Replacements in a helical minibinder against a mycobacterial antibiotic biosynthesis monooxygenase

A loop phenylalanine, contacted by both the first and third helices of the starting 70-residue binder, was the most distinctive residue of the target site. The target was an antibiotic biosynthesis monooxygenase from Mycobacteriaceae, possibly a single domain of it. All structures and binding outcomes here were computed, and none was measured.

Target sequence: MQGGATGQTVAMMVIMNAFVSVYVDWAATEHDVRAAIATLPKPVGVSLVAVAATSDTFGCRTAVDLIGSFDEARQGRHIARHYATQLSAALGLPAFALSDLILADNSEW

Starting binder: SLKLRRQKKQLNSLIATGMLLMYKNASQEDKDKASQEFFDTYQKFLSGEISFEEAKKQLEDIVYEIIASQ

Predicted complex (target, then binder):
Amino acid sequence: MQGGATGQTVAMMVIMNAFVSVYVDWAATEHDVRAAIATLPKPVGVSLVAVAATSDTFGCRTAVDLIGSFDEARQGRHIARHYATQLSAALGLPAFALSDLILADNSEW
Amino acid sequence: SLKLRRQKKQLNSLIATGMLLMYKNASQEDKDKASQEFFDTYQKFLSGEISFEEAKKQLEDIVYEIIASQ
Repeated sequence: MQGGATGQTVAMMVIMNAFVSVYVDWAATEHDVRAAIATLPKPVGVSLVAVAATSDTFGCRTAVDLIGSFDEARQGRHIARHYATQLSAALGLPAFALSDLILADNSEW
Repeated sequence: SLKLRRQKKQLNSLIATGMLLMYKNASQEDKDKASQEFFDTYQKFLSGEISFEEAKKQLEDIVYEIIASQ
């Protein structure tokens, strides 16, 4: 409850709970995304490429979580943006890396 | 925590919805404006300035505005 101990624990939890994800167009089914991922190399530093459904007020879509060891948030963003480009090309559909908007440079749409 | 992770994923899904709606149909100026609004709202949530429900509502309103403009 105190900020000092909680602050150090929060920093560790933020690192462990930080995620780098790619969100794909609604037209991509989970099956299509899994098939596309199977054709792509696993990025350096990523131990698991996990597919999950995500939902919001406007519908349901597939997200791809990139789980691994990242030295810093900048590295994770670079890996996710590169993977989004590869996944988008494999699917023929838009895909965006949005997992950490603190890292976001939205000028690169 | 798992709750926070789910909250972040829900907010990011709303942002992705807005970006996908604008991808082919919006000017760069409109994309930049929307991106700034998304970023500002998400940062307020991360800092604790606004609650998850407040952030969700604000992002939904931005997406509704994008829909209305198309």

Each candidate was compared with the parent, the best design at that point. Replaced residues belong to the binder, and their contact partners to the target.

1. Serine 13 to arginine, isoleucine 15 to glutamate and tyrosine 64 to tryptophan were combined. Ser13 had hydrogen-bonded to Asp56 and Arg61, Ile15 had contacted Leu101, and Tyr64 had rested on Phe58. The result was a large predicted loss, and the parent stayed. No reliable pose emerged. Crowding and charge repulsion near Arg61 may have contributed.

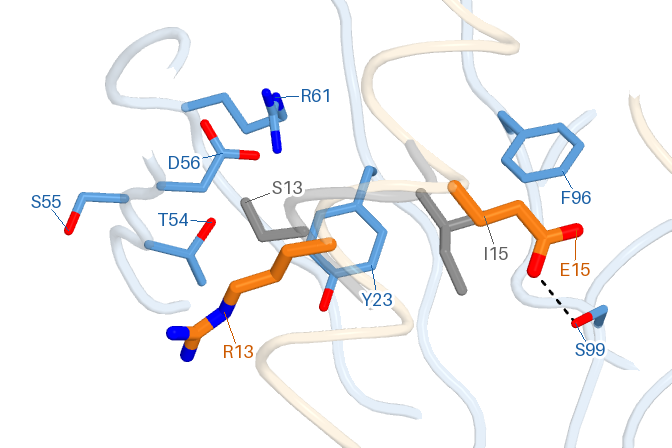
Serine 13 to arginine and isoleucine 15 to glutamate near target Asp56, Arg61 and Phe96, with old side chains gray, new ones orange and target residues blue. These views use one predicted model apiece and draw its polar contacts as dashes; the text counts only contacts that most of the models share.

2. Threonine 17 to serine came with isoleucine 67 to phenylalanine. Both old residues had touched Phe58, and Thr17 had also contacted Trp26 and hydrogen-bonded to Asp56 and Arg61. Predicted binding was essentially unchanged, so the parent remained. Ser17 kept the hydrogen bonds, but neither new residue held Phe58. New polar contacts with target Asp100 may have compensated.

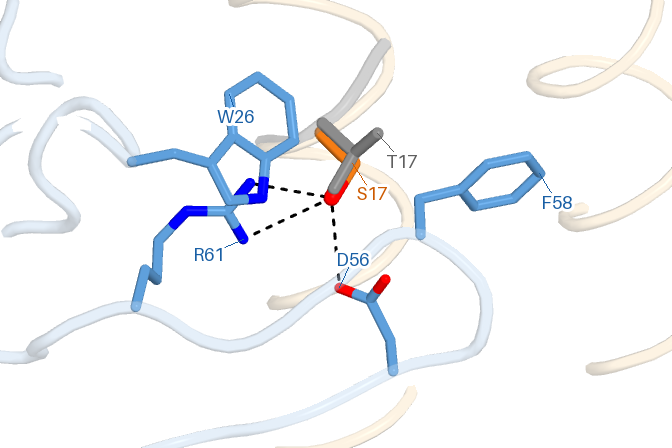
Threonine 17 to serine among target Trp26, Asp56, Phe58 and Arg61.

3. This candidate carried phenylalanine 38 to tyrosine and glutamate 60 to lysine. Phe38 had lacked a stable partner, while Glu60 had hydrogen-bonded to Thr57. A predicted loss followed, and both were dropped. Tyr38 found no partner, and in a shifted pose Lys60 touched Thr57 without the hydrogen bond. Glutamate may suit this loop better.

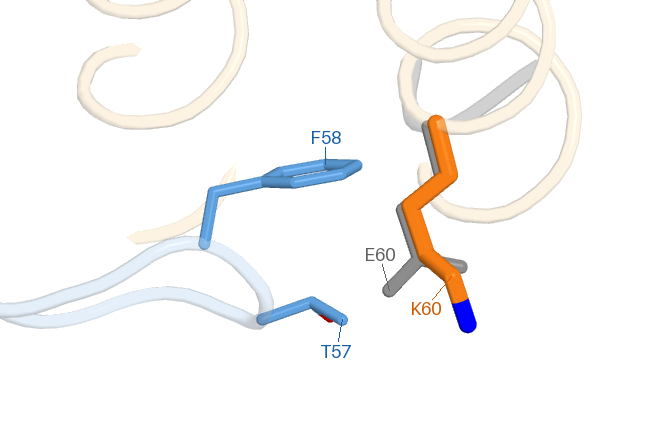
Glutamate 60 to lysine beside target Thr57 and Phe58.

4. Asparagine 12 to isoleucine altered a contact with target Tyr23 and Leu98, and glutamate 60 to leucine altered the partner of Thr57. The pair was discarded after a predicted loss. Ile12 kept its neighbors, while Leu60 lay against Thr57 and Phe58 but could not hydrogen-bond. Added hydrophobicity apparently did not make up for the polar groups removed.

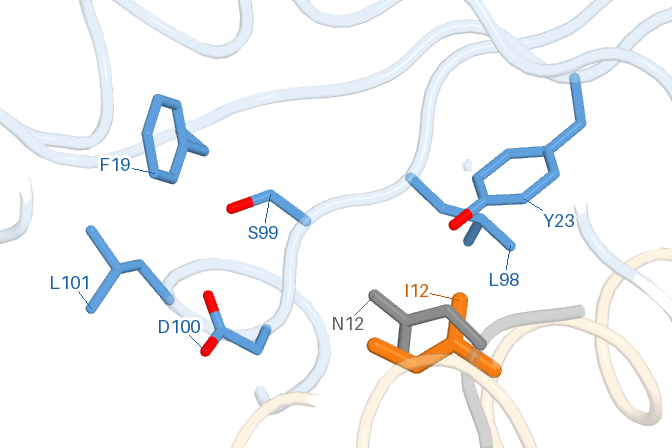
Asparagine 12 to isoleucine near target Tyr23 and Leu98.

5. Lysine 9 to glutamate was paired with lysine 56 to phenylalanine. Lys9 had contacted Phe19 and formed a salt bridge with Asp65, whereas Lys56 had only grazed Thr57. The parent was retained after a predicted loss. Phe56 remained peripheral, and Glu9 merely brushed the target. Putting an acid opposite Asp65 was the likely cost.

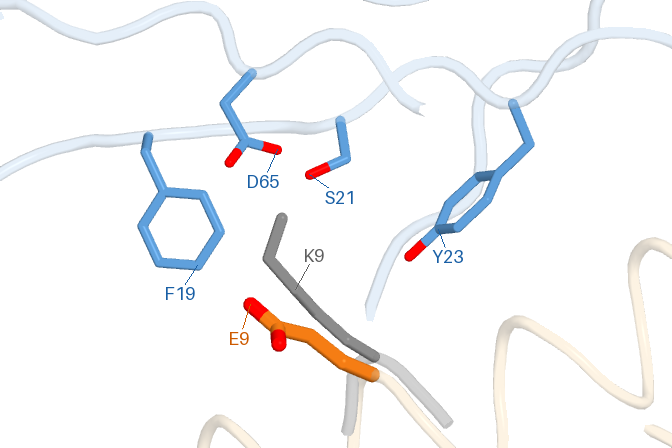
Lysine 9 to glutamate near target Phe19, Tyr23 and Asp65.

6. Serine 35 to phenylalanine and valine 63 to methionine replaced a hydrogen-bond partner of Trp109 and a neighbor of Phe58, respectively. They produced a predicted loss and were not kept. Phe35 spread across Leu103, Ala104, Asn106 and Trp109, and Met63 still met Phe58. The broader packing may not have repaid the missing hydrogen bond.

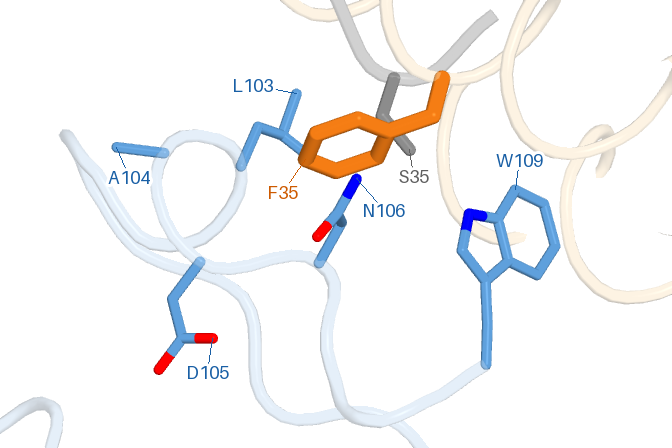
Serine 35 to phenylalanine beside target Leu103, Ala104, Asn106 and Trp109.

7. Tyrosine 42 to arginine accompanied valine 63 to glutamine. Tyr42 had grazed Ser99, and Val63 had rested on Phe58. This was a predicted loss, leaving the parent in place. Arg42 reached Asp100 without a salt bridge, and the pose moved, separating binder Ser13 from Asp56. Polar Gln63 was possibly a poorer neighbor for the Phe58 ring.

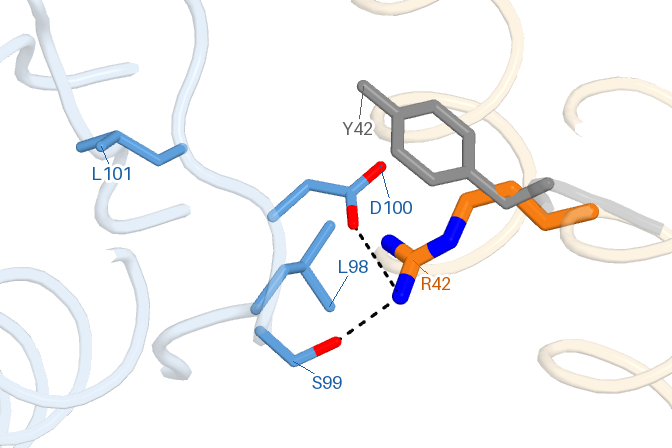
Tyrosine 42 to arginine near target Ser99 and Asp100.

8. Serine 13 to glycine was joined by lysine 31 to glutamate. Ser13 had bonded to Asp56 and Arg61, and Lys31 had leaned on Trp109. Predicted binding held roughly level, and the parent continued. Gly13 made only faint contact and Glu31 had no steady partner, while the shifted binder gained contacts with target Ile102. The Ser13 hydrogen bonds therefore appeared dispensable.

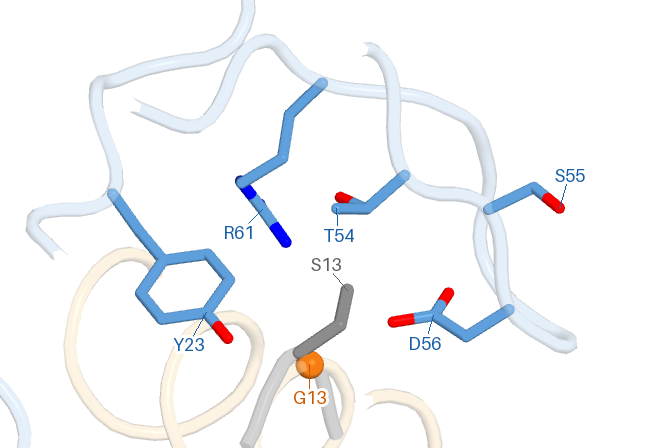
Serine 13 to glycine near target Tyr23, Asp56 and Arg61.

9. The replacements were arginine 5 to lysine, leucine 14 to aspartate and tyrosine 64 to arginine. Arg5 had touched Phe19, Leu14 both Asp56 and Phe58, and Tyr64 Phe58. A predicted loss ruled the set out. Lys5 and Arg64 kept their partners, but Asp14 sat close to Asp56, which lost its hydrogen bond to binder Thr17. Repulsion between the acids was the likeliest cause.

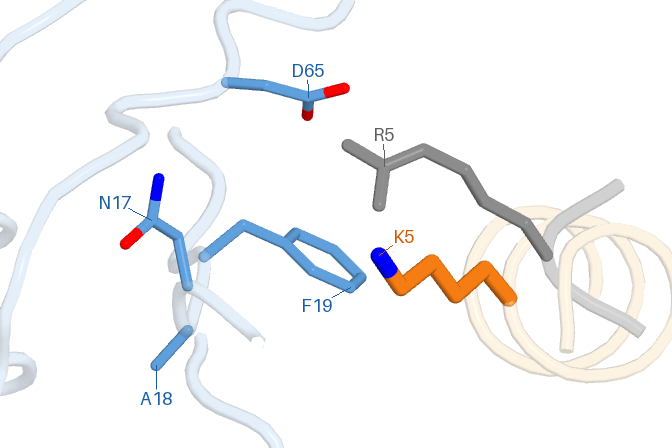
Arginine 5 to lysine near target Phe19 and Asp65.

10. Glutamate 60 to arginine, valine 63 to phenylalanine and isoleucine 67 to asparagine all fell in the third helix. Glu60 had bonded to Thr57, and the others had flanked Phe58. The predicted loss was large, and none was adopted. The binder had no dependable placement, perhaps because charge, bulk and polarity all changed against one loop.

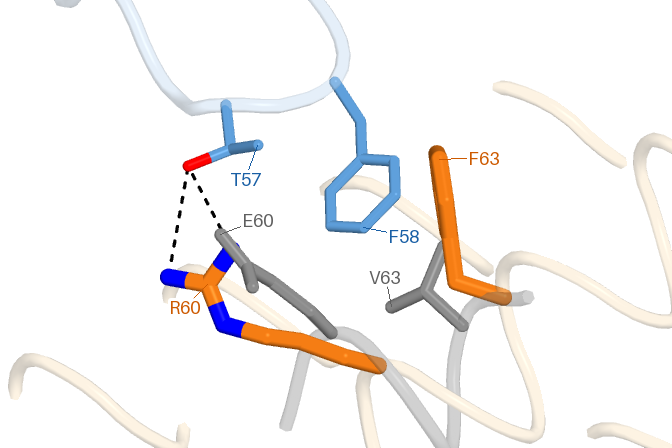
Glutamate 60 to arginine and valine 63 to phenylalanine beside target Thr57 and Phe58.

11. Leucine 14 to methionine was combined with threonine 17 to serine. Both old residues had contacted Asp56 and Phe58, with Thr17 also reaching Trp26 and Arg61. No clear predicted change resulted, and the parent stood. Met14 left Phe58 but bonded to Asp56 through its backbone, while Ser17 preserved threonine's contacts. A small hydroxyl side chain again seemed sufficient at position 17.

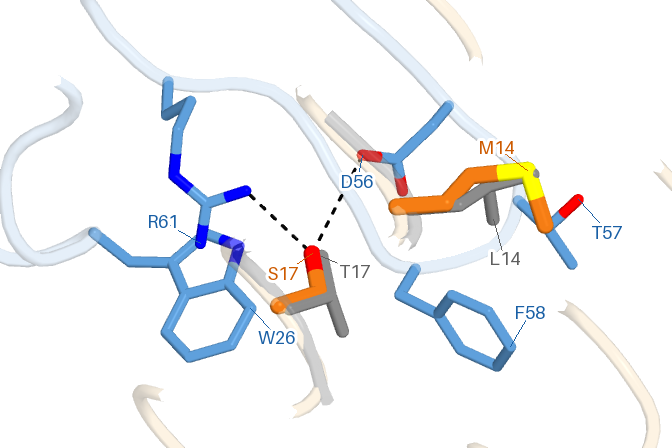
Threonine 17 to serine and leucine 14 to methionine near target Trp26, Asp56, Phe58 and Arg61.

12. This candidate carried arginine 5 to tyrosine, arginine 6 to asparagine and tyrosine 64 to arginine. Arg5 had touched Phe19, Tyr64 had touched Phe58, and Arg6 had lacked a stable partner. A predicted gain made it the new parent. Tyr5 covered Met13 as well as Phe19, Asn6 remained free, and Arg64 kept Phe58. An aromatic ring plausibly suited the hydrophobic patch, although its contribution was not isolated.

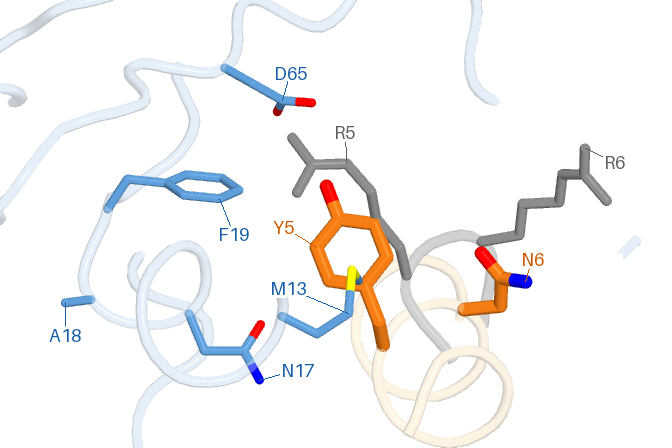
Arginine 5 to tyrosine and arginine 6 to asparagine near target Met13 and Phe19.

13. Lysine 8 to serine, threonine 17 to methionine and tyrosine 23 to glutamine came together. Lys8 had touched Asp100, Thr17 had bonded to Asp56 and Arg61, and binder Tyr23 had covered Pro94 and Phe96. They gave a predicted loss and were abandoned. In a shifted pose, Ser8 lost contact, Met17 lacked the hydrogen bonds, and Gln23 bonded to the Ala95 backbone instead of packing. Losing the position 17 hydroxyl or the aromatic ring could each have contributed.

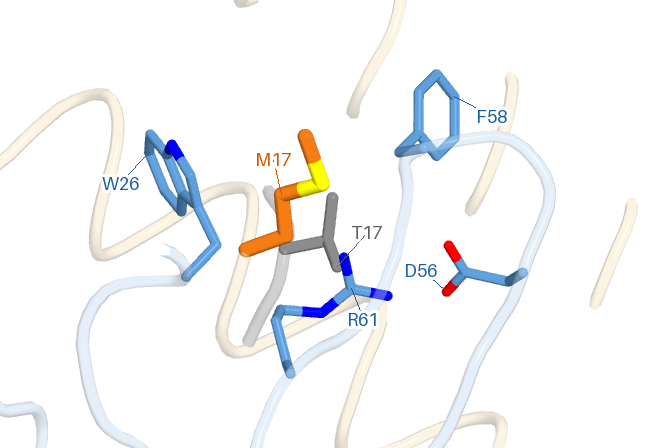
Threonine 17 to methionine among target Trp26, Asp56, Phe58 and Arg61.

14. Leucine 46 to lysine and leucine 59 to methionine changed residues with no consistent target contact. The outcome was a predicted gain, and both passed into the parent. The pose shifted, with Lys46 only skimming Asn106 and Ser107 and Met59 still off the interface. These contacts did not explain the gain.

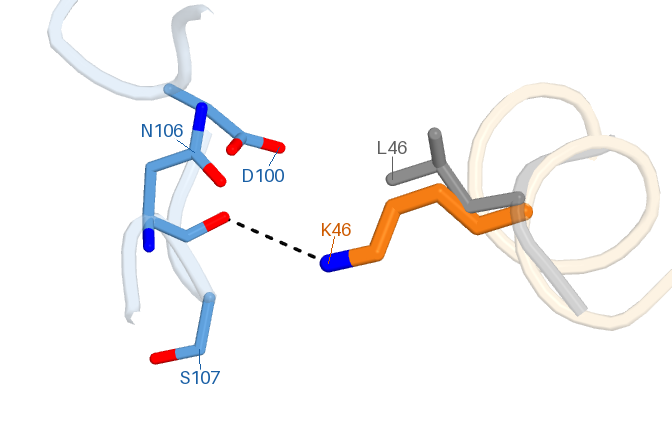
Leucine 46 to lysine near target Asp100, Asn106 and Ser107, with the old binder laid onto the new pose.

15. Methionine 19 to isoleucine accompanied glutamate 60 to lysine. Met19 had rested on Phe96, and Glu60 had engaged Thr57 and Phe58. With a predicted loss, neither advanced. Ile19 added Trp109 and Lys60 still hydrogen-bonded to Thr57, so that bond alone did not explain the apparent preference for glutamate. The pose moved and binder Thr17 lost its bond to Asp56, a possible cause.

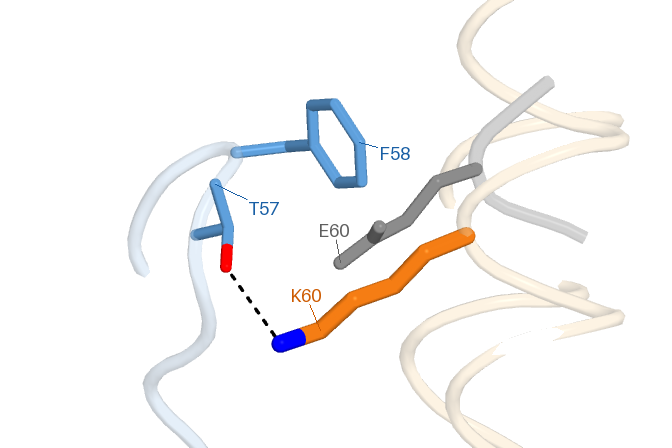
Glutamate 60 to lysine next to target Thr57 and Phe58.

16. Lysine 9 to histidine, asparagine 12 to lysine and lysine 57 to serine were made together. Lys9 had paired with Asp65, Asn12 had touched target Tyr23 and Leu98, and Lys57 had been free. The parent survived on a predicted loss. His9 hydrogen-bonded to target Tyr23 and Asp65, Lys12 formed a salt bridge with Asp100, and Ser57 stayed free. The new bonds may not have offset the lost Asp65 salt bridge and the reduced packing of binder Leu20.

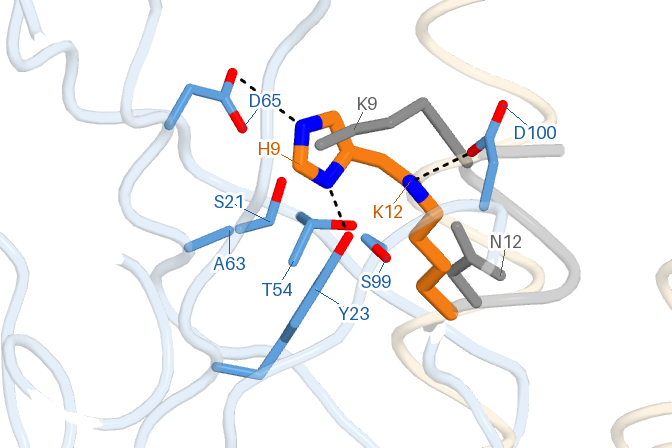
Lysine 9 to histidine and asparagine 12 to lysine near target Tyr23, Asp65 and Asp100.

17. The replacements were tyrosine 5 to lysine, asparagine 12 to leucine and serine 13 to asparagine. Tyr5 had covered Val14 and Phe19, Asn12 had met target Tyr23 and Leu98, and Ser13 had bonded to Asp56. A predicted loss excluded them. As the pose shifted, Lys5 kept only Phe19, Leu12 moved to Phe19 and Leu103, and Asn13 bonded to Thr54, Ser55, Asp56 and Arg61. The richer network perhaps failed to repay the missing ring and the displacement.

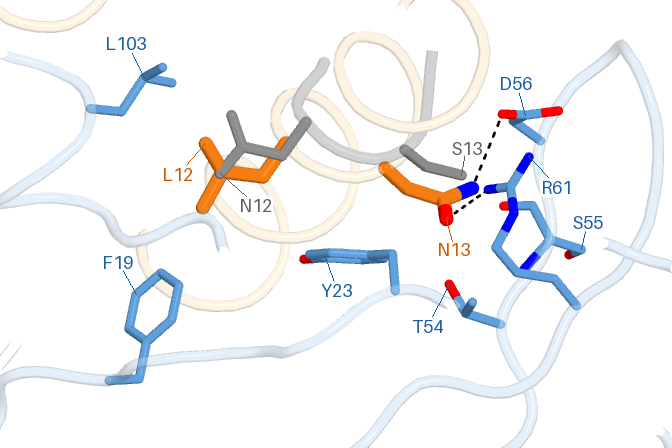
Serine 13 to asparagine and asparagine 12 to leucine near target Phe19, Thr54, Asp56 and Arg61.

18. Lysine 33 to glutamate was paired with phenylalanine 39 to tryptophan. Lys33 had lacked a stable partner, and Phe39 had rested on Trp109. The candidate showed a predicted gain and became the parent. Glu33 stayed off the interface, while Trp39 spanned Ile102, Asn106 and Trp109. The larger ring probably covered this loop better, though an effect of Glu33 could not be excluded.

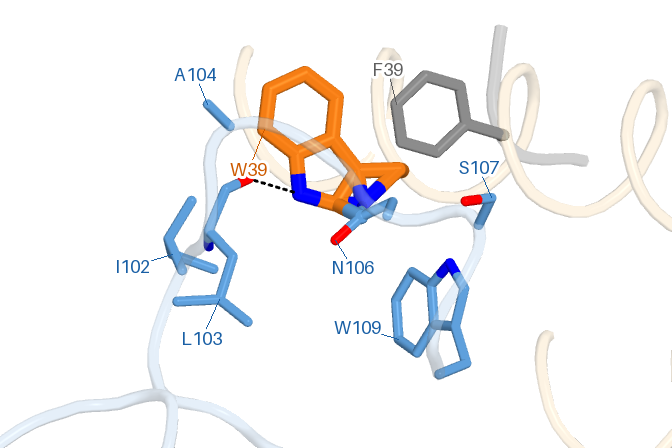
Phenylalanine 39 to tryptophan beside target Ile102, Asn106 and Trp109.

19. Methionine 19 to valine and tyrosine 23 to valine replaced residues lying on Phe96 and Pro94, respectively. Both were dropped after a predicted loss. Val19 retained Phe96, but Val23 lost contact, and binder Ile15 left Trp109. Valine was probably too short to reach Pro94.

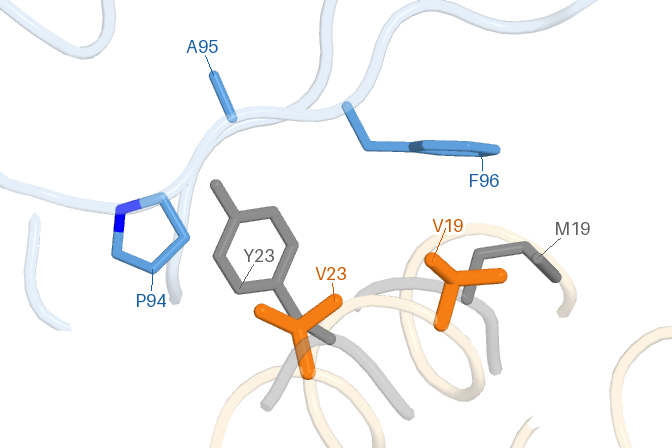
Tyrosine 23 to valine and methionine 19 to valine near target Pro94, Ala95 and Phe96.

The best design was candidate 18, which also carried the replacements from candidates 12 and 14. It showed a large predicted gain over the start, and its interface was modelled with confidence.

Final binder: SLKLYNQKKQLNSLIATGMLLMYKNASQEDKDEASQEFWDTYQKFKSGEISFEEAKKQMEDIVREIIASQ

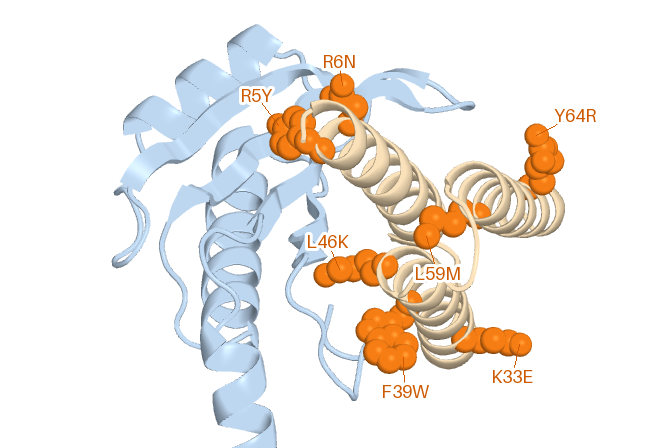
The final complex, with the target pale blue, the binder pale orange and side chains that differ from the start as orange spheres.

The predictions favored a first helix with an aromatic residue at position 5 against target Phe19, lysine at 9 opposite Asp65, and a small hydroxyl side chain at 17 for Asp56 and Arg61. Binder Met19, Leu20 and Tyr23 covered the target's Pro94 to Phe96 stretch. In the second helix, the favored design placed a large aromatic at 39 against Ile102 and Trp109, while Tyr42 and Lys46 made polar contacts with Asp100. Target Phe58 was surrounded by binder Leu14, Val63, Arg64 and Ile67, with Glu60 also bonding to Thr57.

The predictions disfavored acids at binder positions 9 and 14, side chains larger than serine at 13, and branched residues at 19. Every candidate that replaced Asn12, Tyr23, Glu60 or Val63 also showed a predicted loss. Because replacements always came in groups, these preferences remained inferences about individual positions.